# Mutating a nanobody against a Lactococcus lactis DUF7339 family protein

Target, a DUF7339 family protein from Lactococcus lactis (possibly a single domain): MTPTEFWMKLEIELANDNMTVAHFLRDIKSKGVTTNIWPYRASKDYPPVSLLKIVDKYFTEDEIYEICKLADRTDHENFALTLHPSKECIDRQRMRRRIKRNIN

Starting nanobody, numbered sequentially along the chain: QVQLVESGGGSVQAGGSLRLSCAASGYIFGIAAYAWFRQAPGKGDERVAVIYTELGIANYADSVKGRFTISQDNAKNTVYLQMNSLKPEDTALYYCASYTSLNPYSIEKNWGQGTQVTVSS

The predicted pose of the binder on its target:
Amino acid sequence: MTPTEFWMKLEIELANDNMTVAHFLRDIKSKGVTTNIWPYRASKDYPPVSLLKIVDKYFTEDEIYEICKLADRTDHENFALTLHPSKECIDRQRMRRRIKRNIN
Amino acid sequence: QVQLVESGGGSVQAGGSLRLSCAASGYIFGIAAYAWFRQAPGKGDERVAVIYTELGIANYADSVKGRFTISQDNAKNTVYLQMNSLKPEDTALYYCASYTSLNPYSIEKNWGQGTQVTVSS
Repeated sequence: MTPTEFWMKLEIELANDNMTVAHFLRDIKSKGVTTNIWPYRASKDYPPVSLLKIVDKYFTEDEIYEICKLADRTDHENFALTLHPSKECIDRQRMRRRIKRNIN
Repeated sequence: QVQLVESGGGSVQAGGSLRLSCAASGYIFGIAAYAWFRQAPGKGDERVAVIYTELGIANYADSVKGRFTISQDNAKNTVYLQMNSLKPEDTALYYCASYTSLNPYSIEKNWGQGTQVTVSS
């Protein structure tokens, strides 16, 4: 799942719940997400891990895992490990195999 | 502005299959997702399937996962629900919805009137 896909799906899920963006912003603030998410949404950037931890009612674990892997950032990678420890291990083995093939 | 018309409902015995169709017409630009909902007697609405048109993915309720498949035909502006291995508890009014992106900050929902599915044991 790309960042653009994440933000579009989130908006559709909020609309499905009859939730305005303003209501959503108040809700996530009460859950400890103090980061202003508007710049991330506007630029279609990777959502912060603090947001990803609280949107599990709207996204599957596989979708959250995929966006964390695409971000290729330390915080996102650490969070991905907590979601699917065995799948993360398999993905790291695939990465190691690709590196071995490229080394003479 | 979006008009949604469902068809393909009917009566079927348990274990049977049905294919529902939802034809979209009118102002169909900017539709970001389609969904199928059902309302069983004495129960609230349940979203059984959703297809995100730009993502190429679909999500399903746990109660129908592995049995129902949502798909779309963009050329016909039509969304389908293939329902296999039907159970009496799948008996409901099935209706489709569209989610239209009006701008980056707002999604409009539109609803069809529904088609009845009855599954007898």

All structures and binding effects described here are computed, and none is measured.

## Variant 1

The parent sequence is always the best design so far, at this point the starting nanobody. What does the CDR2 mutation N59→K do to it?

Result: The variant is predicted to bind much worse. In the parent, N59 hydrogen-bonds to the target's K9. Lysine cannot accept that bond and would bring a positive charge close to another, which may be why no reliable complex emerges. The mutation is dropped.

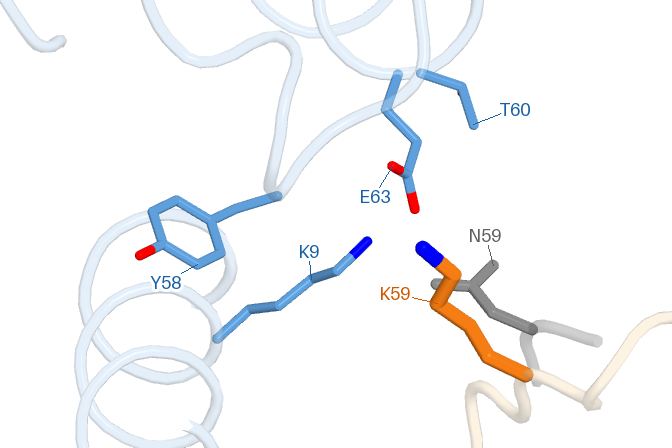
N59→K near target K9, Y58, T60 and E63, with the old side chain gray, the new one orange and target residues blue, as in every close-up. Throughout, dashed lines are the polar contacts of just the one model drawn; only those that persist from model to model count as bonds in the text.

## Variant 2

How does the nanobody fare with Y52→R in CDR2 and S101→R in CDR3?

Result: Predicted binding is reduced. The binder's Y52 lies against target K9 and I12 and hydrogen-bonds to E13, while its S101 has no lasting contact. Arginine could in principle pair with E13, but it lacks tyrosine's aromatic ring. The variant's position on the target is uncertain, and this comparison cannot separate the two mutations. Neither is kept.

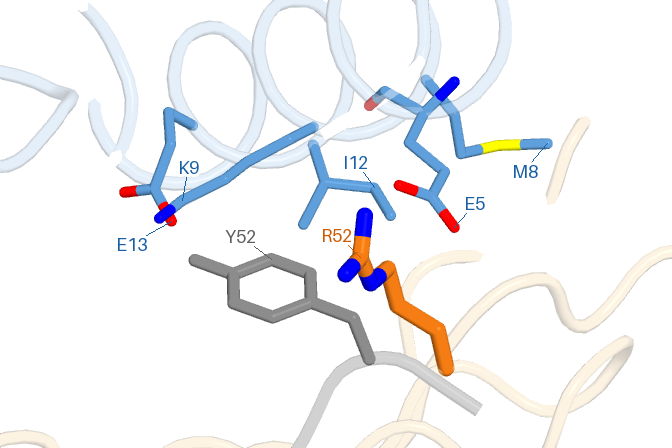
Y52→R with target E5, M8, K9, I12 and E13.

## Variant 3

What happens when CDR3 carries Y99→R?

Result: This variant is predicted to bind far worse. The parent's Y99 rests on target I12 and N16 and hydrogen-bonds to N16. Arginine can donate hydrogen bonds, but a flexible, charged chain is probably a poor substitute for a ring over the hydrophobic I12. No convincing binding mode is found, and Y99 stays.

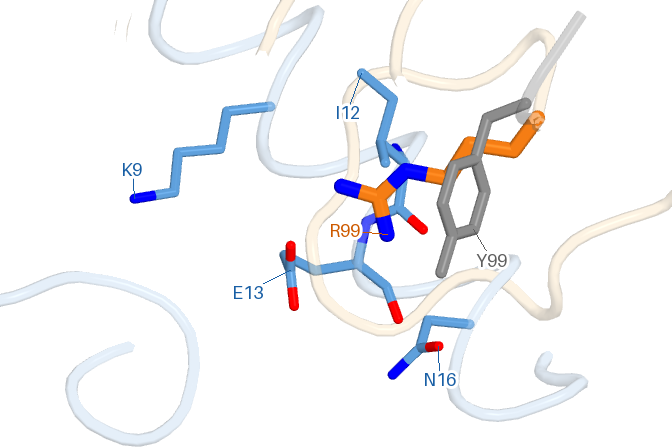
Y99→R, overlaid on the parent's pose, with target K9, I12, E13 and N16.

## Variant 4

What is the effect of reversing a CDR3 charge with K109→D?

Result: Predicted binding is sharply reduced. The binder's K109 lies along target A15 and hydrogen-bonds to the backbone of A15 and N16, where a helix ends, and to N18 in the following loop. The exposed carbonyls at a helix end generally welcome a positive donor. Aspartate is short, negative and unable to donate, which could explain why the complex is no longer well defined. The parent sequence stands.

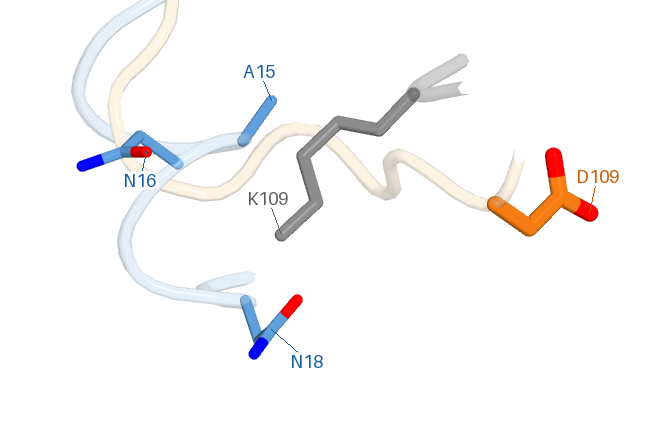
K109→D, overlaid on the parent's pose, with target A15, N16 and N18.

## Variant 5

How does K109→E, with a side chain one carbon longer than aspartate, compare with the parent sequence?

Result: It is also predicted to bind much worse. Glutamate recovers some of lysine's reach, but it still cannot donate hydrogen bonds to the backbone of target A15 and N16. The model finds no dependable placement, suggesting that added length does not make up for the lost amine. K109 is retained.

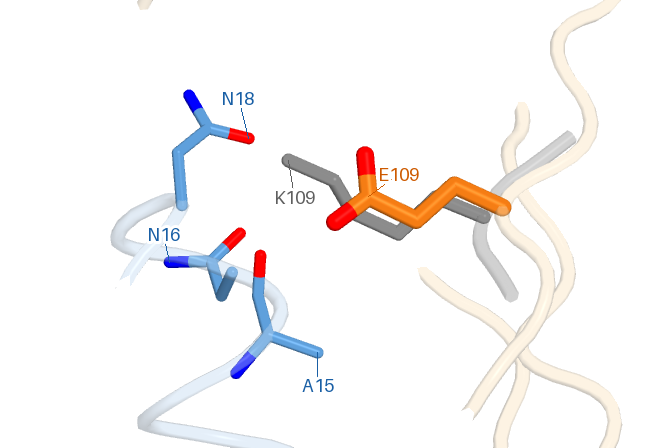
K109→E, overlaid on the parent's pose, with target A15, N16 and N18.

## Variant 6

What follows from combining N59→S in CDR2 with Y99→F in CDR3?

Result: Predicted binding is greatly reduced. Serine remains polar but may be too short to reach target K9 as asparagine does. Phenylalanine keeps a ring for target I12 but has no hydroxyl to offer N16. Either mutation, or both, could account for the unresolved binding mode, and both are discarded.

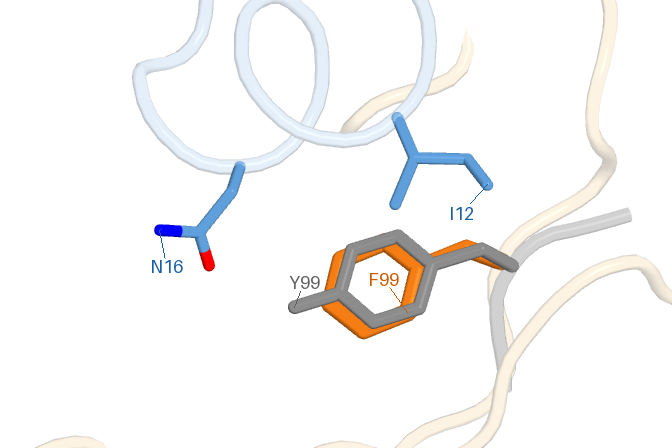
Y99→F, overlaid on the parent's pose, with target I12 and N16.

## Variant 7

What does K109→R, which preserves the positive charge, do in CDR3?

Result: The nanobody is predicted to bind far worse. Like both acids at this position, arginine yields no trustworthy complex, so charge alone is not enough. The site formed by target A15, N16 and N18 may suit lysine's compact amine better than a broad, flat guanidinium group. The parent sequence is unchanged.

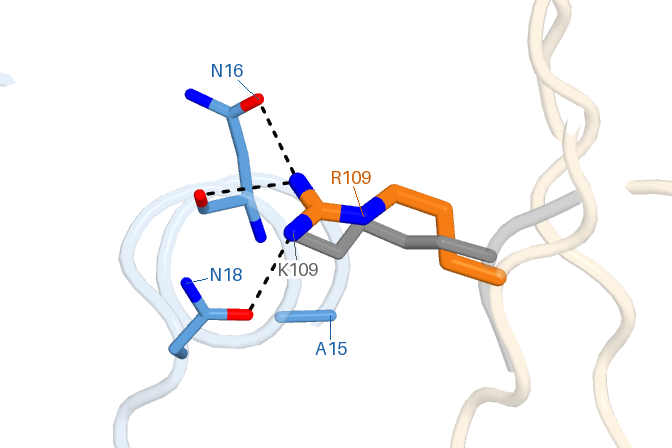
K109→R with target A15, N16 and N18.

## Variant 8

How does the design respond to Y99→T in CDR3?

Result: Predicted binding is much reduced. Threonine has a hydroxyl, but holds it close to the backbone. It probably can neither cover target I12 nor reach N16 as tyrosine does, and the variant cannot be placed with confidence. The mutation is set aside.

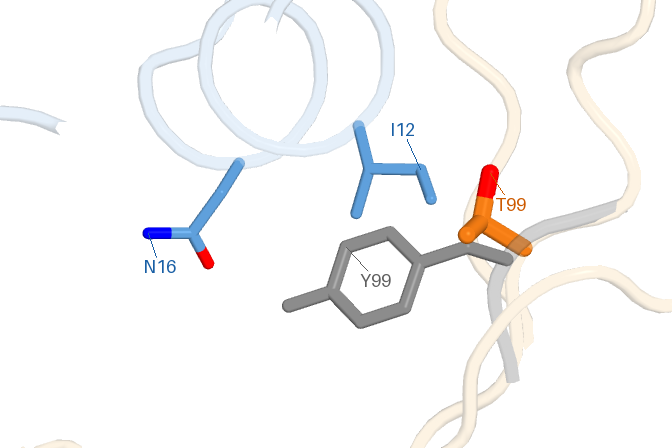
Y99→T, overlaid on the parent's pose, with target I12 and N16.

## Variant 9

What happens with two CDR3 mutations together, Y99→K and Y105→Q?

Result: The pair is predicted to bind much worse. Besides removing the ring that meets target I12 and N16, it removes the binder's Y105 ring from target W38 and R41. Tryptophan and arginine both offer flat faces that suit aromatic partners, and flexible polar chains may fit these sites poorly. No clear complex forms in the model, and the loss cannot be divided between the mutations. Both tyrosines remain.

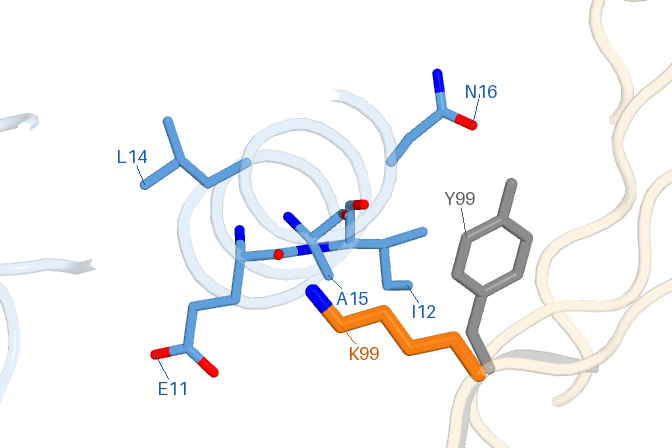
Y99→K, overlaid on the parent's pose, with target E11, I12, L14, A15 and N16.

## Variant 10

What does Y52→R do on its own in CDR2?

Result: Predicted binding is strongly reduced. This mutation alone is enough to leave the complex ill defined, perhaps because it gives up the ring against target K9 and I12 and puts a positive charge beside K9. The loss is milder in variant 2, which also carries S101→R, but the contacts do not show why. The parent keeps Y52.

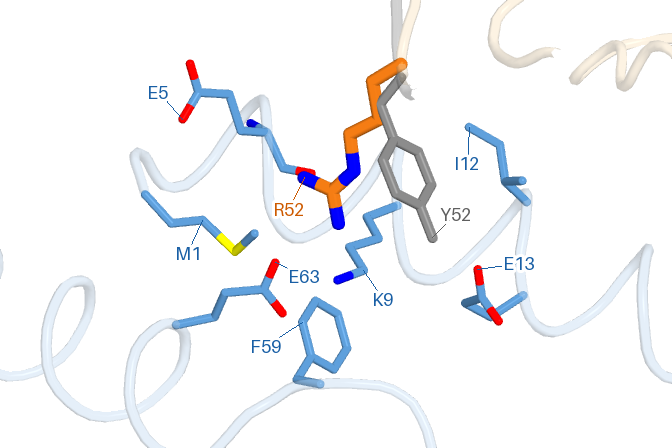
Y52→R, overlaid on the parent's pose, with target residues including K9, I12 and E13.

## Variant 11

How does CDR3 take the combination of Y105→I and I107→F?

Result: This variant is predicted to bind far worse. In the parent, Y105 meets target W38 and R41, and I107 sits against target E11 and A15. The mutations take a ring from the first site and add one to the second, where it may be too bulky. With no reliable structure, neither can be singled out, and neither is carried forward.

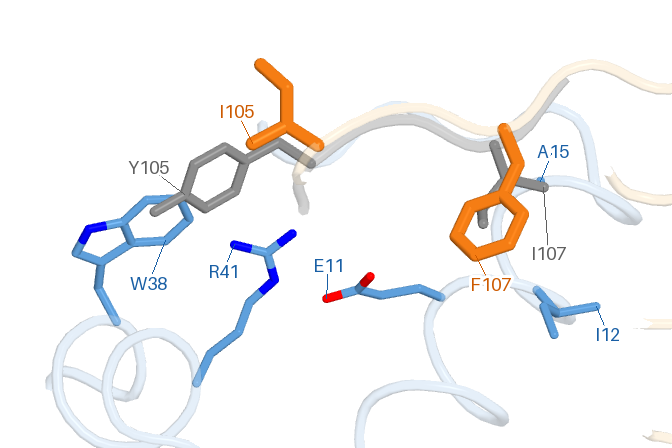
Y105→I and I107→F with target E11, I12, A15, W38 and R41.

## Variant 12

What is the outcome of pairing Y52→R with N59→T, both in CDR2?

Result: Predicted binding is again greatly reduced. Both original residues touch target K9, Y52 through packing and N59 through a hydrogen bond, and the variant has no settled placement. Since Y52→R causes a large predicted loss alone, this says little about threonine except that it offers no rescue. The parent sequence stays.

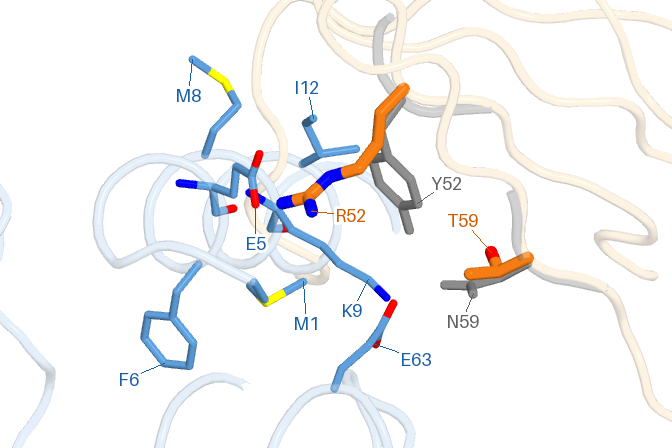
Y52→R and N59→T, overlaid on the parent's pose, with target residues including E5, M8, K9 and I12.

## Variant 13

What do the conservative CDR2 mutations Y52→F and I57→L do together?

Result: The variant is predicted to bind much worse. Phenylalanine keeps the ring but lacks the hydroxyl for a hydrogen bond to target E13. The binder's I57 only grazes target M1 and E63, so the missing hydroxyl is the likelier reason that no firm binding mode appears, although it is not tested alone. Both mutations are dropped.

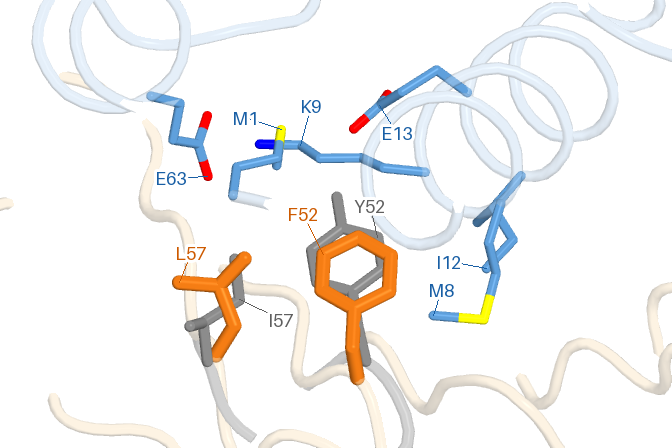
Y52→F and I57→L with target M1, M8, K9, I12, E13 and E63.

## Variant 14

What happens when N103→G removes a side chain from CDR3?

Result: Predicted binding is improved. Neither asparagine nor glycine holds a steady contact with the target here, and the differences appear at neighboring residues. The binder's Y105 gains packing against target E11 and V21, while its P104 loses a backbone hydrogen bond to target R41. Glycine allows backbone angles that other residues disfavor, so it may let the loop seat Y105 more snugly. This variant becomes the parent sequence.

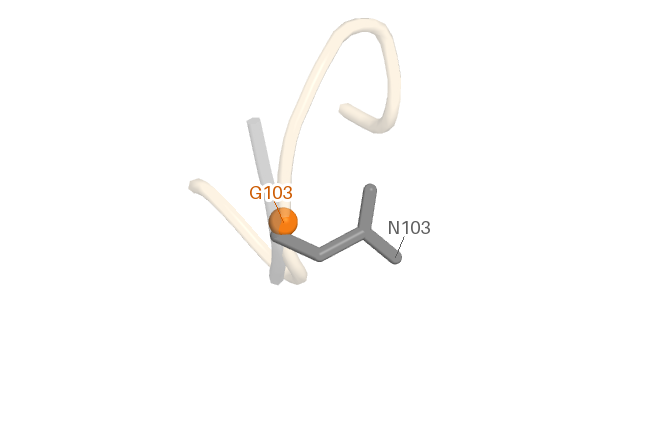
N103→G, with no target residue close enough to be drawn.

## Variant 15

How does the new parent sequence respond to Y52→H in CDR2?

Result: It is predicted to bind far worse. Histidine is aromatic and can hydrogen-bond, but it is smaller and more polar than tyrosine, and the model cannot place the variant reliably. Taken with the arginine and phenylalanine variants, this suggests that position 52 needs both a ring against target K9 and I12 and a donor that reaches E13. Y52 is kept.

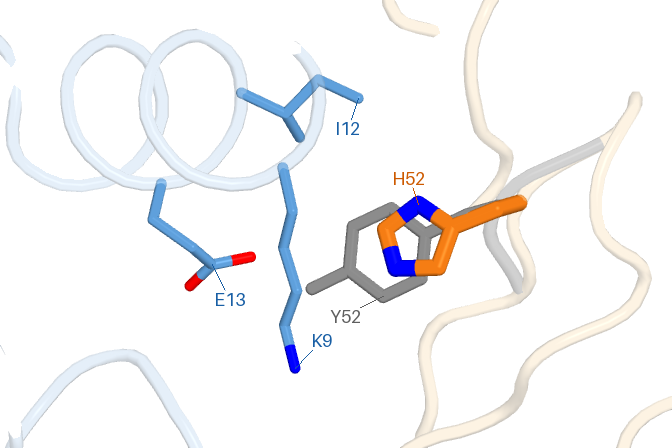
Y52→H, overlaid on the parent's pose, with target K9, I12 and E13.

## Variant 16

What is the effect of E54→M together with L55→K in CDR2?

Result: The pair is predicted to bind better. The binder's E54 has no stable contact, whereas M54 lies against T4, E5 and M8 on the target's first helix. K55 packs against target E5, as leucine does. Methionine adds hydrophobic contact, and trading a negative charge for a positive one probably suits the neighborhood of the acidic E5. Neither mutation is tested alone, so the gain belongs to the pair. Both join N103→G in the parent sequence.

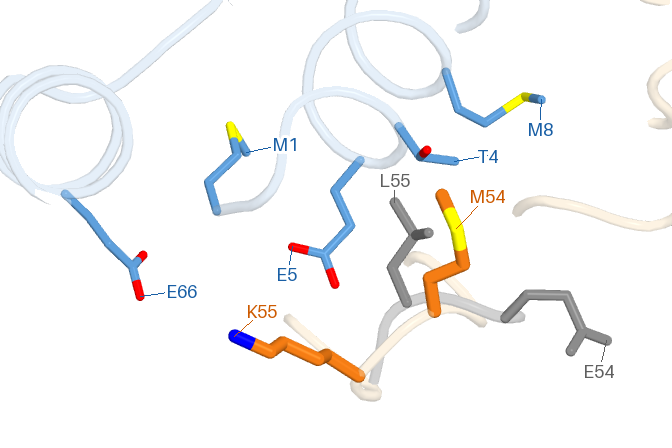
E54→M and L55→K with target M1, T4, E5, M8 and E66.

## Variant 17

What follows from A33→L in CDR1 combined with Y99→V in CDR3?

Result: Predicted binding is severely reduced. The binder's A33 and Y99 both touch target I12. Leucine adds bulk on one side of that residue, while valine removes the ring on the other and gives up the hydrogen bond to target N16. No credible complex results, and either mutation could be responsible. Neither is adopted.

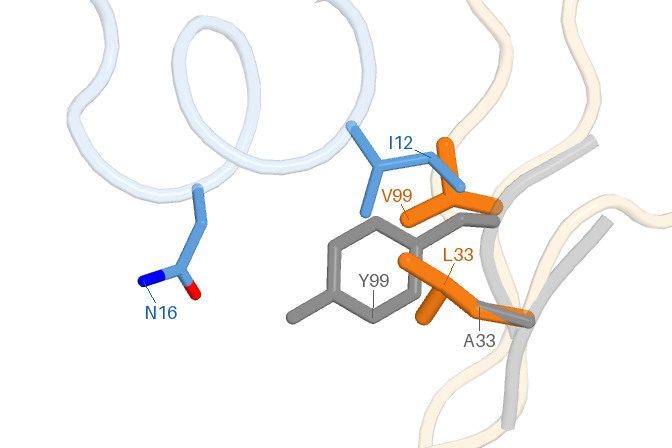
A33→L and Y99→V, overlaid on the parent's pose, with target I12 and N16.

## Variant 18

What does A33→M do by itself in CDR1?

Result: This variant is predicted to bind much worse. Methionine is hydrophobic, like target I12, but alanine's methyl group already touches that residue. The lack of a well-defined complex, even with Y99 intact, suggests there is no room for a larger side chain. A33 stays.

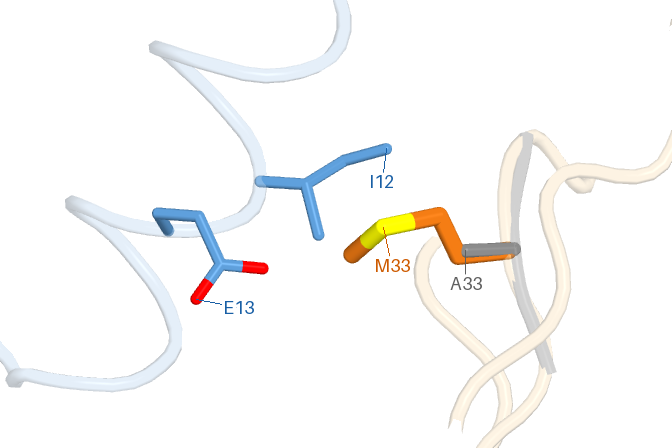
A33→M, overlaid on the parent's pose, with target I12 and E13.

## Variant 19

How does the nanobody fare with Y105→F in CDR3?

Result: Predicted binding is improved. The parent's Y105 packs against target E11, V21, W38 and R41, with a backbone hydrogen bond to E11. F105 preserves all of this and also reaches target W7 and L14. Without the hydroxyl, the ring can probably settle further into this largely hydrophobic pocket. The mutation is kept.

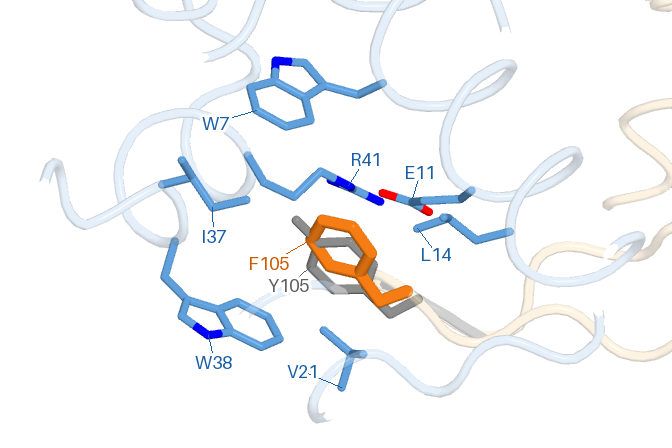
Y105→F with target W7, E11, L14, V21, I37, W38 and R41.

## The best design

Variant 19 is the best overall, carrying E54→M, L55→K, N103→G and Y105→F. It is predicted to bind far better than the starting nanobody, though confidence in its modelled interface is only moderate.

Final sequence: QVQLVESGGGSVQAGGSLRLSCAASGYIFGIAAYAWFRQAPGKGDERVAVIYTMKGIANYADSVKGRFTISQDNAKNTVYLQMNSLKPEDTALYYCASYTSLGPFSIEKNWGQGTQVTVSS

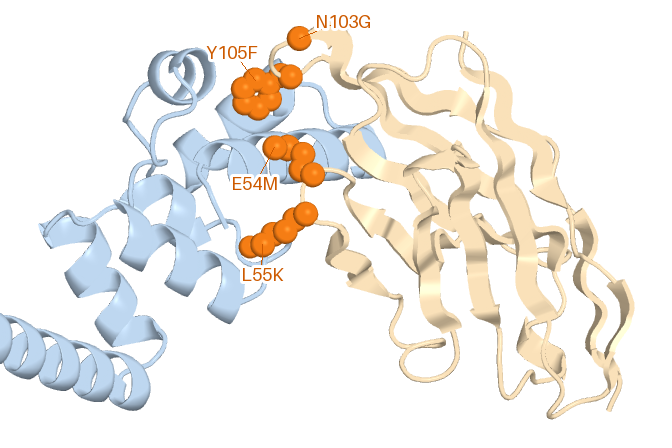
The whole final complex, with the target pale blue, the binder pale orange and the side chains that differ from the start as orange spheres.

## What this target wants from a binder

The predictions favor a binder that wraps the target's first helix. Around target I12, they favor a small A33 and tyrosines at 52 and 99, which combine ring packing with hydrogen bonds to target E13 and N16. They also favor N59 facing target K9, and lysine specifically at 109, where the helix ends. The binder's I107 against target E11, I12 and A15, and the salt bridge from its framework R47 to target E13, extend this surface, though neither is tested alone.

The pocket lined by target W7, L14, V21 and W38 is predicted to prefer phenylalanine at binder position 105, with glycine at 103 in the same loop. Near the start of the helix, the predictions favor M54 and K55 together: in the final model, M54 covers target T4, E5 and M8, and K55 forms salt bridges with target E5 and E66.

They argue against enlarging A33, placing lysine at 59, replacing Y52 or Y99, or exchanging K109 for an acid or even arginine. The predicted gains come from leaving that hydrogen-bonded core intact and refining the residues around it.